Designing a nanobody against a bacterial BrnT family toxin

The target toxin: MFEWDSKKADSNEAKHGVSFEEASRAFFDPGGLDGEDLAHSLKEERRYRLAQSVAGNLLVIVYTIRSRGHEKTIRLISARPANHKEKTRYQDAED

The starting nanobody, numbered sequentially along its chain: QVQLQESGGGLVQAGGSLRLSCAASGRTEHISIMGWYRQAPGKERELVATITIGGITNYADSVRGRFTIARDNAKNTVYLQMNSLNPEDTAVYYCNAKDNDPGLSYILVYWGQGTQVTVSS

The two are predicted to dock like this:
Amino acid sequence: MFEWDSKKADSNEAKHGVSFEEASRAFFDPGGLDGEDLAHSLKEERRYRLAQSVAGNLLVIVYTIRSRGHEKTIRLISARPANHKEKTRYQDAED
Amino acid sequence: QVQLQESGGGLVQAGGSLRLSCAASGRTEHISIMGWYRQAPGKERELVATITIGGITNYADSVRGRFTIARDNAKNTVYLQMNSLNPEDTAVYYCNAKDNDPGLSYILVYWGQGTQVTVSS
């Protein structure tokens, strides 16, 4: 279901304090919001998820989807705590 | 939170017409693009048509000239008029909305639950 580069996961945790294991659990938040890149880059289809982890931390997760036949895998690229504007938007979506 | 509600799907004979509607509700003030995608069994979801808040349209080549997308900004509703339908148009049609909230550095994306369109020969 989920995959990631272990070196990127280590550096992301060192920088942001968020493990990719915690980030992966935010994909089960039914109130999570899904997004896409503002830039029209064709190099990679990057997606965004604004969602709570099981620990209750609101995260912004950047990921891609890889398809192999009828199976889809979520590849995590980065994860960080949400900023103030993102927290406000998440709260409004729940209300 | 934006909810999308599709309607207007059904069974129609080849050569016939259908009109799909999709109403957006909730936090709709930043919706910039609405559109329709479709997915036939065993196939990948594909773009059908999009329309911006300013009325700029884009169509897939396979539907150009047969389908027309229109938008009522006051009702936050998008319509897809589908004419000259053929069996290859059979699919679940999904409404899509893109929310360009200026407070975010990415675009939020919403999907409807889908409405079935079946074109019999």

The site includes a target strand carrying L33 to E36, neighbouring strand residues Y48, L50 and V60, and a charged helical stretch from K85 to E94. Binder CDR3 pairs with the strand through backbone hydrogen bonds, I107 to target E36 and V109 to target D34, while binder Y106 and L108 pack against the surface. Salt bridges join binder K98 to target E36, binder D99 and D101 to target R89, and binder R27, in CDR1, to target D92.

All structures and binding effects here are computed predictions, not laboratory measurements. Each trial makes several swaps in the binder and is compared with the parent sequence, the best design so far.

Should S105->T, Y106->G and L108->Y together be considered a gain-of-binding variant? No, predicted binding falls sharply, and no reliable complex emerges. Glycine removes the ring that rests on target Y48, V60 and E86, while tyrosine may be too bulky where leucine meets target L33 and R89.

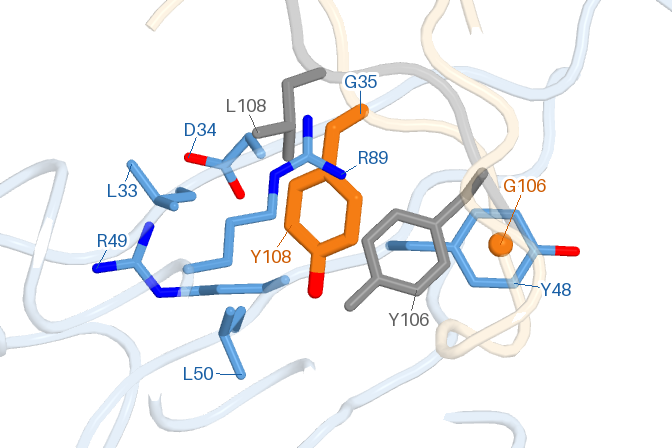
L108->Y and Y106->G near target L33, Y48 and R89, with old side chains gray, new ones orange and target residues blue. Dashes in these pictures mark polar contacts in a single prediction; only those that persist from model to model count as bonds in the text.

How do D99->T, N100->I, L104->R and V109->H alter the way the binder recognises the target? Predicted recognition worsens greatly, leaving the binder's placement uncertain. Threonine cannot keep the salt bridge to target R89, and histidine may fit poorly where valine, a natural strand former, lies against target G35 and E36.

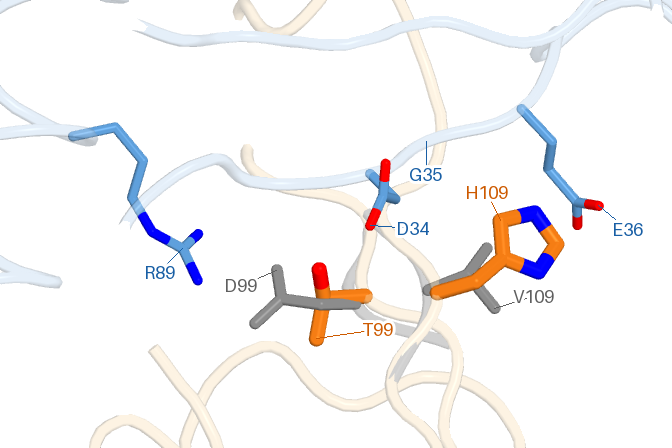
V109->H and D99->T, laid onto the parent's pose, near target D34, E36 and R89.

Does the variant with D99->S, N100->R, Y106->I and L108->Q retain less affinity than the parent sequence? Yes, it is predicted to retain far less, with no dependable binding geometry. It gives up a charge partner for target R89, the ring on target Y48 and a nonpolar neighbour for target L33, and any of these could matter.

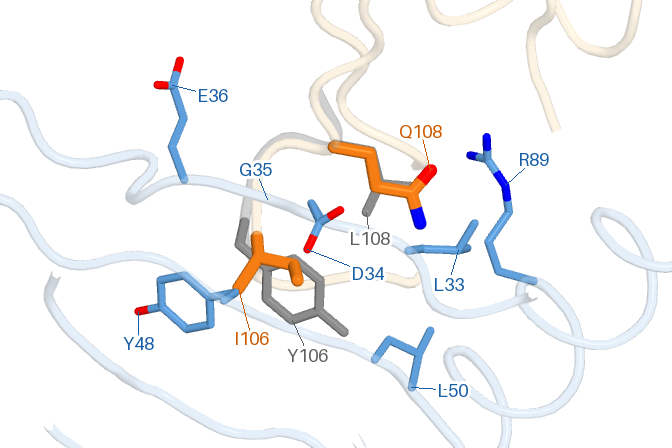
Y106->I and L108->Q, superposed on the parent's pose, near target L33, Y48 and R89.

Do I56->S, N100->D, S105->T and Y106->F amount to a gain of binding? No, the predicted effect is about neutral. Phenylalanine keeps the packing on target Y48 and V60 but loses the hydrogen bond to target E86, suggesting that the ring matters more than the hydroxyl. Binder D100 and T105 only graze the target, and S56, in CDR2, makes no lasting contact.

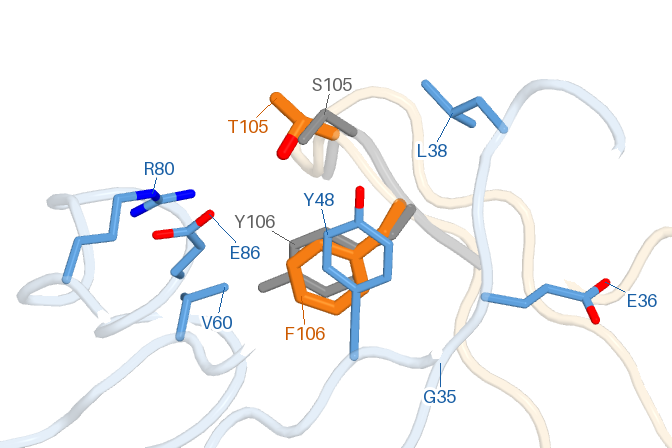
Y106->F and S105->T beside target L38, Y48, V60 and E86.

What do G103->A, Y106->L, L108->K and Y110->S do to recognition? It is predicted to become much worse, and the complex cannot be modelled with confidence. Lysine would put a positive charge beside nonpolar target L33 and positive R89. Leucine lacks the flat face of binder Y106, and serine is probably too short to inherit the hydrogen bond from binder Y110 to target R89.

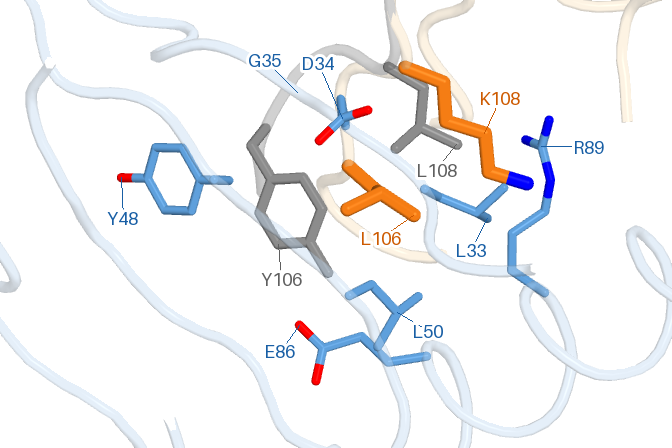
Y106->L and L108->K, laid onto the parent's pose, near target L33, Y48 and R89.

Is less affinity retained with S105->Y, Y106->W, L108->E and V109->R? Yes, far less is expected, and no trustworthy arrangement is found. Tryptophan is aromatic but may be oversized for the space by target Y48. Two nonpolar residues facing the target strand also become charged, so size need not be the cause.

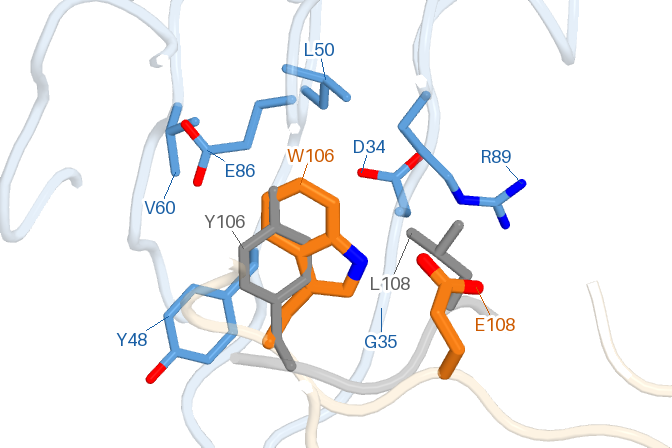
Y106->W and L108->E near target G35, Y48, V60 and R89.

Should R27->A, Y106->K and L108->Y count as a gain-of-binding combination? No, it suffers a large predicted loss, without a convincing docked position. Alanine forfeits the salt bridge to target D92, and lysine brings charge to the largely nonpolar patch at target Y48 and V60.

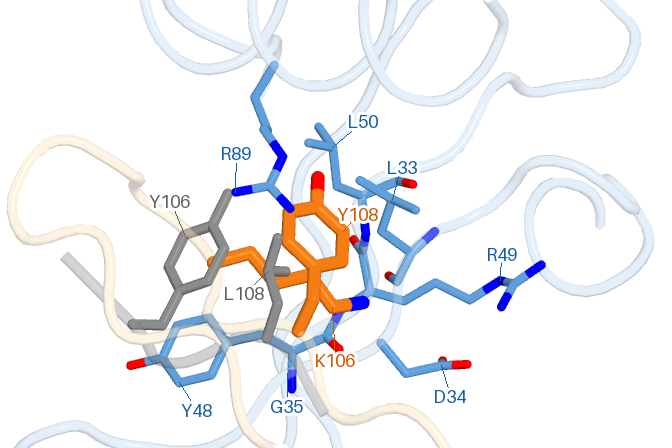
Y106->K and L108->Y, superposed on the parent's pose, near target L33, Y48 and R89.

How is recognition altered by R27->Y, D101->T, Y106->I and Y110->H? It worsens greatly in the prediction. Binder Y27 packs on target R89 and D92, but T101 reduces a salt bridge with R89 to a hydrogen bond and packing, and H110 hardly reaches that arginine. Binder I106 keeps only target Y48 of its former partners. New contacts elsewhere, including binder S105 bonding to target R80, apparently do not compensate.

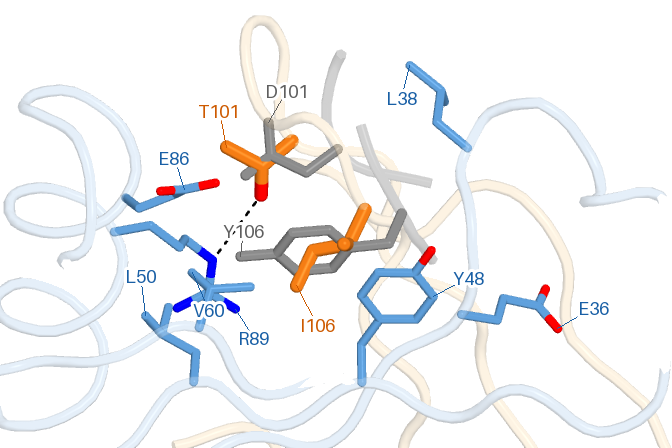
Y106->I and D101->T with target Y48, V60, E86 and R89.

Does the L104->V, S105->R and Y106->F variant retain less affinity than the parent sequence? No, predicted affinity is about the same. Binder V104 lies against target E86 and R89, and R105 makes a backbone hydrogen bond with E86. Phenylalanine sits among target G35, Y48, L50 and V60, again looking like an adequate substitute for tyrosine.

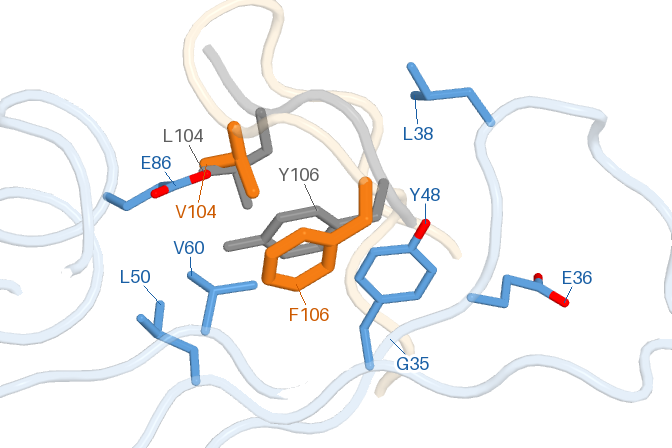
Y106->F and L104->V near target G35, Y48, L50, V60 and E86.

Are R27->N, K98->Y and I107->N a gain-of-binding set? No, the variant is predicted to lose binding. Binder N27 only brushes target D92, and Y98 replaces the salt bridge to target E36 with a hydrogen bond. Binder N107 keeps the backbone pairing but stops packing on E36, and L108 slips off target R89. Losing two charge pairs is a plausible cause.

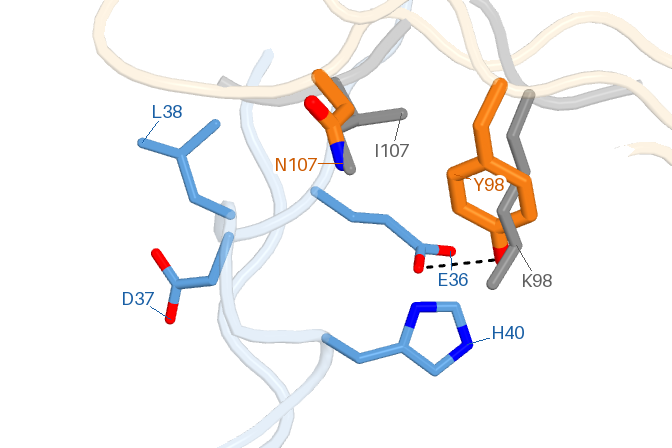
I107->N and K98->Y near target E36 and L38.

How do R27->Y, G103->R and I107->R change the way the target is recognised? Predicted recognition improves, and this becomes the parent sequence. Binder Y27 packs on target R89 and D92 and hydrogen-bonds to D92, removing a positive charge from beside R89. Where glycine barely met target K85, binder R103 lies along K85 and R89, bonds to T88 and takes over the salt bridge to D92, despite its own like charge near R89. Binder R107 keeps the backbone pairing and adds a salt bridge to target E36. Better charge matching may explain the gain, though no swap is isolated.

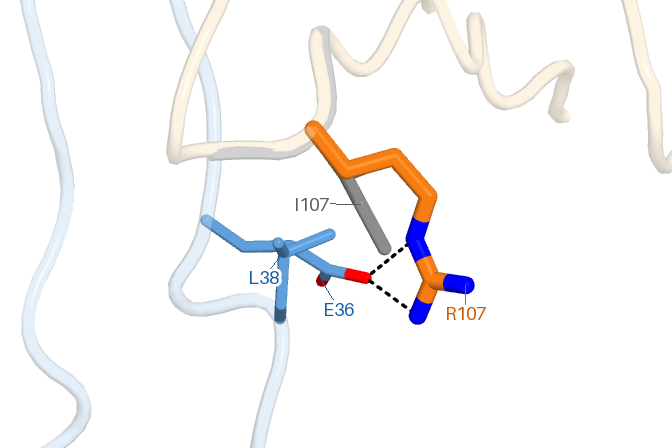
I107->R beside target E36 and L38.

Does a binder with Y27->D, R103->D, R107->I and L108->K retain less affinity? Yes, predicted affinity drops steeply, and its position on the target is unresolved. Both aspartates would face negative target D92, isoleucine cannot form the salt bridge to target E36, and lysine again seems ill suited to target L33 and R89.

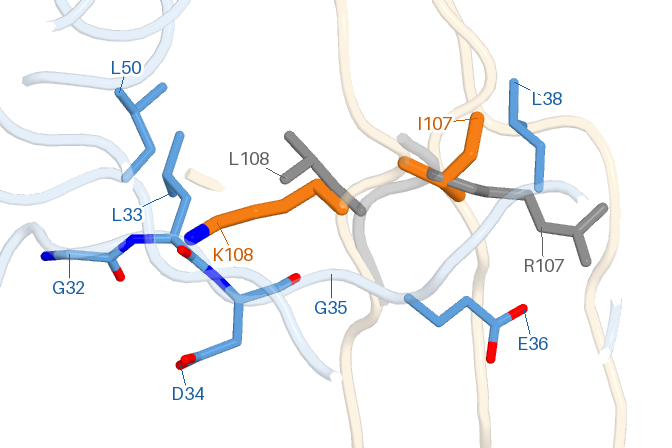
R107->I and L108->K, laid onto the parent's pose, near target L33, E36 and L38.

Should Y27->W, L104->V, S105->N and L108->M be considered a gain of binding? No, the modelled loss is large. Binder W27 still packs on target R89 and D92 but lacks the hydrogen bond, and M108 keeps target L33 while trading R89 for L50. Binder V104 and N105 preserve their predecessors' contacts. Such modest shifts do not explain the size of the drop.

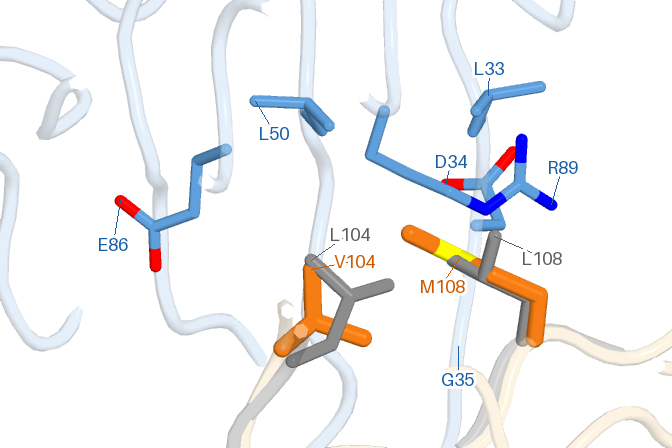
L108->M and L104->V near target L33, L50, E86 and R89.

What becomes of recognition with Y27->R, R107->T and L108->D? It is predicted to deteriorate severely, with no credible complex. Arginine returns a like charge to the vicinity of target R89, and threonine gives up the salt bridge to target E36. Aspartate could in principle pair with R89, but is a poor partner for nonpolar target L33.

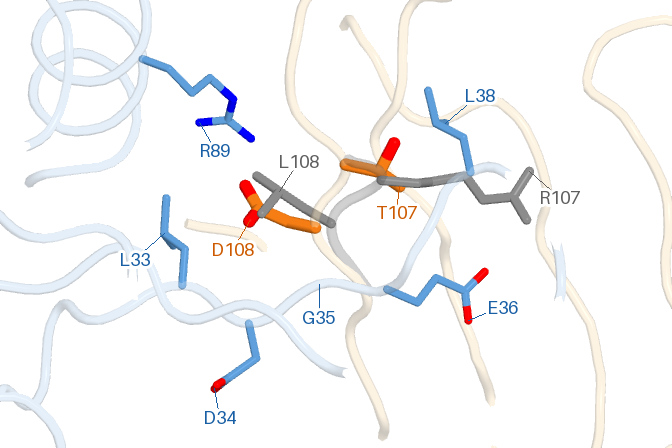
R107->T and L108->D, superposed on the parent's pose, near target L33, E36 and R89.

Do R103->G, Y106->F and R107->T leave less affinity than the parent sequence has? Yes, the prediction is that they do. Glycine abandons target T88, R89 and D92, and binder Y27 loses its hydrogen bond to D92. Binder T107 keeps the backbone pairing with target E36 but no salt bridge. Since phenylalanine appears in neutral variants, the missing arginines are the likelier cause.

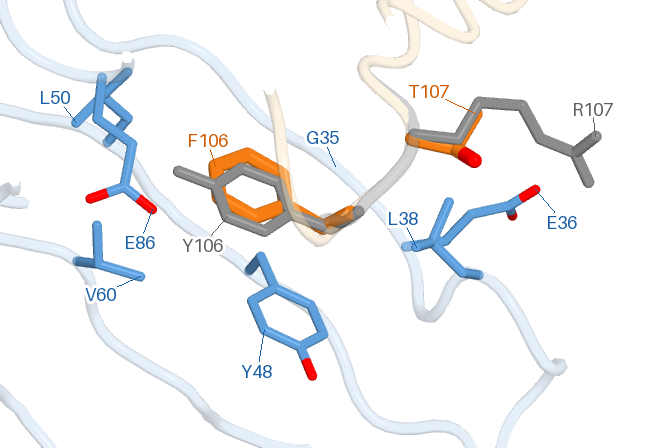
Y106->F and R107->T near target E36, Y48 and V60.

Is L104->V with Y106->F and Y110->R a gain-of-binding variant? No, predicted binding is roughly unchanged. Binder V104 packs only on target R89, F106 rests on target G35 and Y48, and R110 finds no stable partner. The hydrogen bond from binder Y110 to target R89 therefore seems dispensable, as does the one from binder Y27 to target D92, which also disappears.

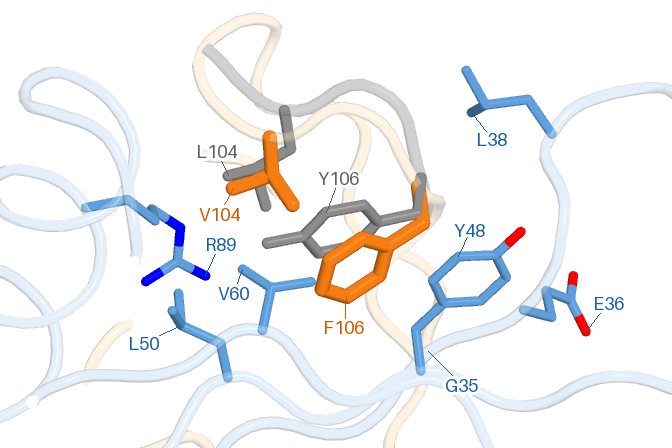
Y106->F and L104->V beside target G35, Y48 and R89.

How do Y27->H, K98->Y and D99->T affect recognition? Predicted recognition is much poorer. Binder H27 scarcely reaches target D92, T99 lets go of target R89, and Y98 offers target E36 a hydrogen bond and packing instead of a charge. Binder R107 also loses its salt bridge to E36, so the electrostatic hold probably weakens on both strand and helix.

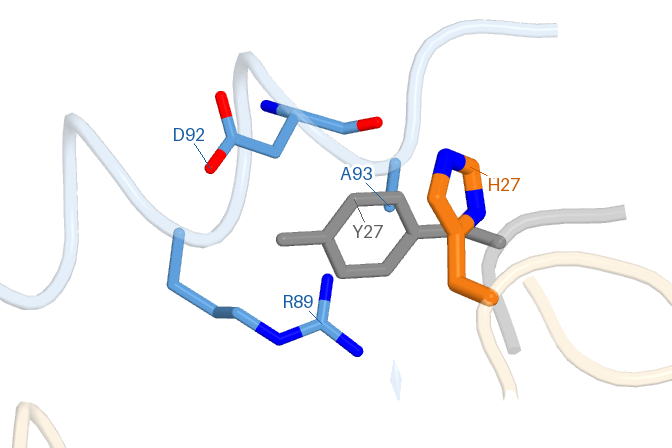
Y27->H near target R89, D92 and A93.

Does the S105->P, Y106->F and Y110->F variant retain less affinity than the parent sequence? No, it is predicted to hold more, and becomes the new parent. Binder F110 exchanges the hydrogen bond to target R89 for nonpolar packing on target L33, and F106 lies on target G35 and Y48, though binder L108 loses contact with R89. Proline touches target L38, R80 and E86 only lightly and may help by stiffening the loop. The credit cannot be divided among them.

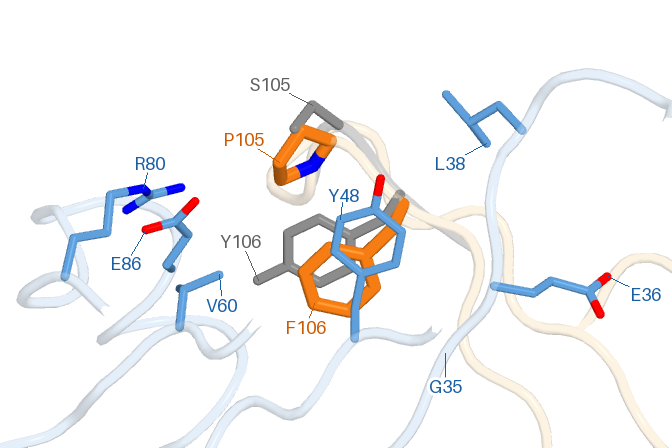
Y106->F and S105->P near target G35, L38, Y48, R80 and E86.

Should E29->F, H30->S, I56->D and N100->D be considered a gain-of-binding variant? Yes, it gains predicted binding and is carried forward. None of these positions, spread over all three CDRs, holds a steady contact before or after. Binder L108 regains its packing on target R89, so an indirect effect on loop shape is possible, but the contacts do not explain the gain.

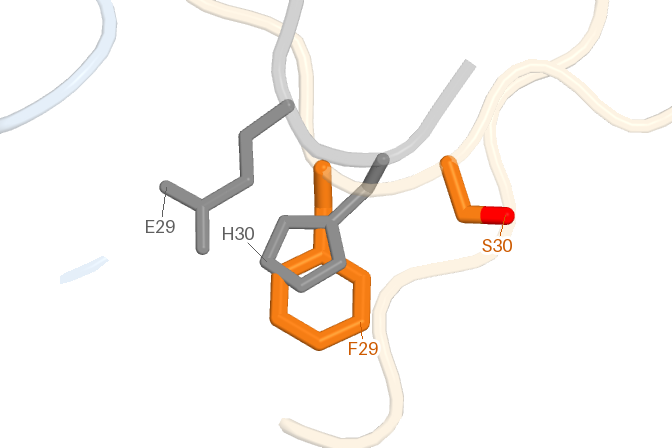
E29->F and H30->S, with no target residue near enough to draw.

That variant is the best overall, predicted to bind far better than the starting nanobody, with a confidently modelled interface.

Its sequence: QVQLQESGGGLVQAGGSLRLSCAASGYTFSISIMGWYRQAPGKERELVATITIGGDTNYADSVRGRFTIARDNAKNTVYLQMNSLNPEDTAVYYCNAKDDDPRLPFRLVFWGQGTQVTVSS

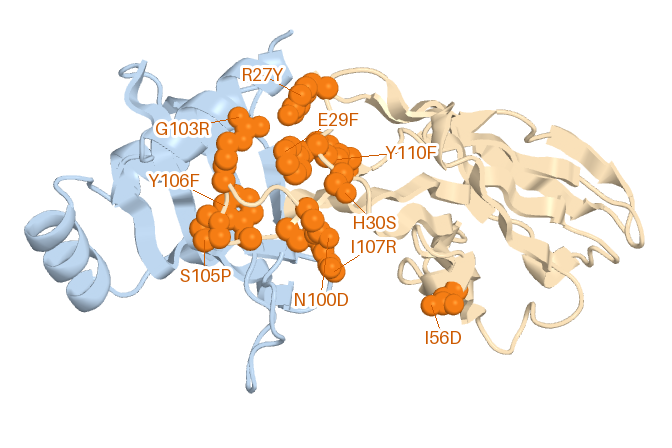
The final complex, target pale blue and binder pale orange, with side chains that differ from the start as orange spheres.

What does this target want from a binder? The predictions favor a CDR3 that pairs its backbone with target D34 and E36 through binder positions 107 and 109, with nonpolar side chains alongside. These are phenylalanine or tyrosine at 106 against target Y48, leucine at 108 against target L33 and R89, and valine at 109. Phenylalanine at 110 and proline at 105 belong to a favored combination.

Around that core they favor matched charges: binder K98 and R107 by target E36, binder D99 and D101 by target R89, and binder R103 reaching target D92, with Y27 packed on the same helix. Binder positions 104 and 105 tolerate some variety.

The predictions argue against removing those charges, placing acids opposite target D92, or using anything tried at 106 other than phenylalanine or tyrosine. Every replacement of binder L108, even methionine, belongs to a variant with a large predicted loss. Because swaps always come in groups, these preferences are inferences from recurring patterns.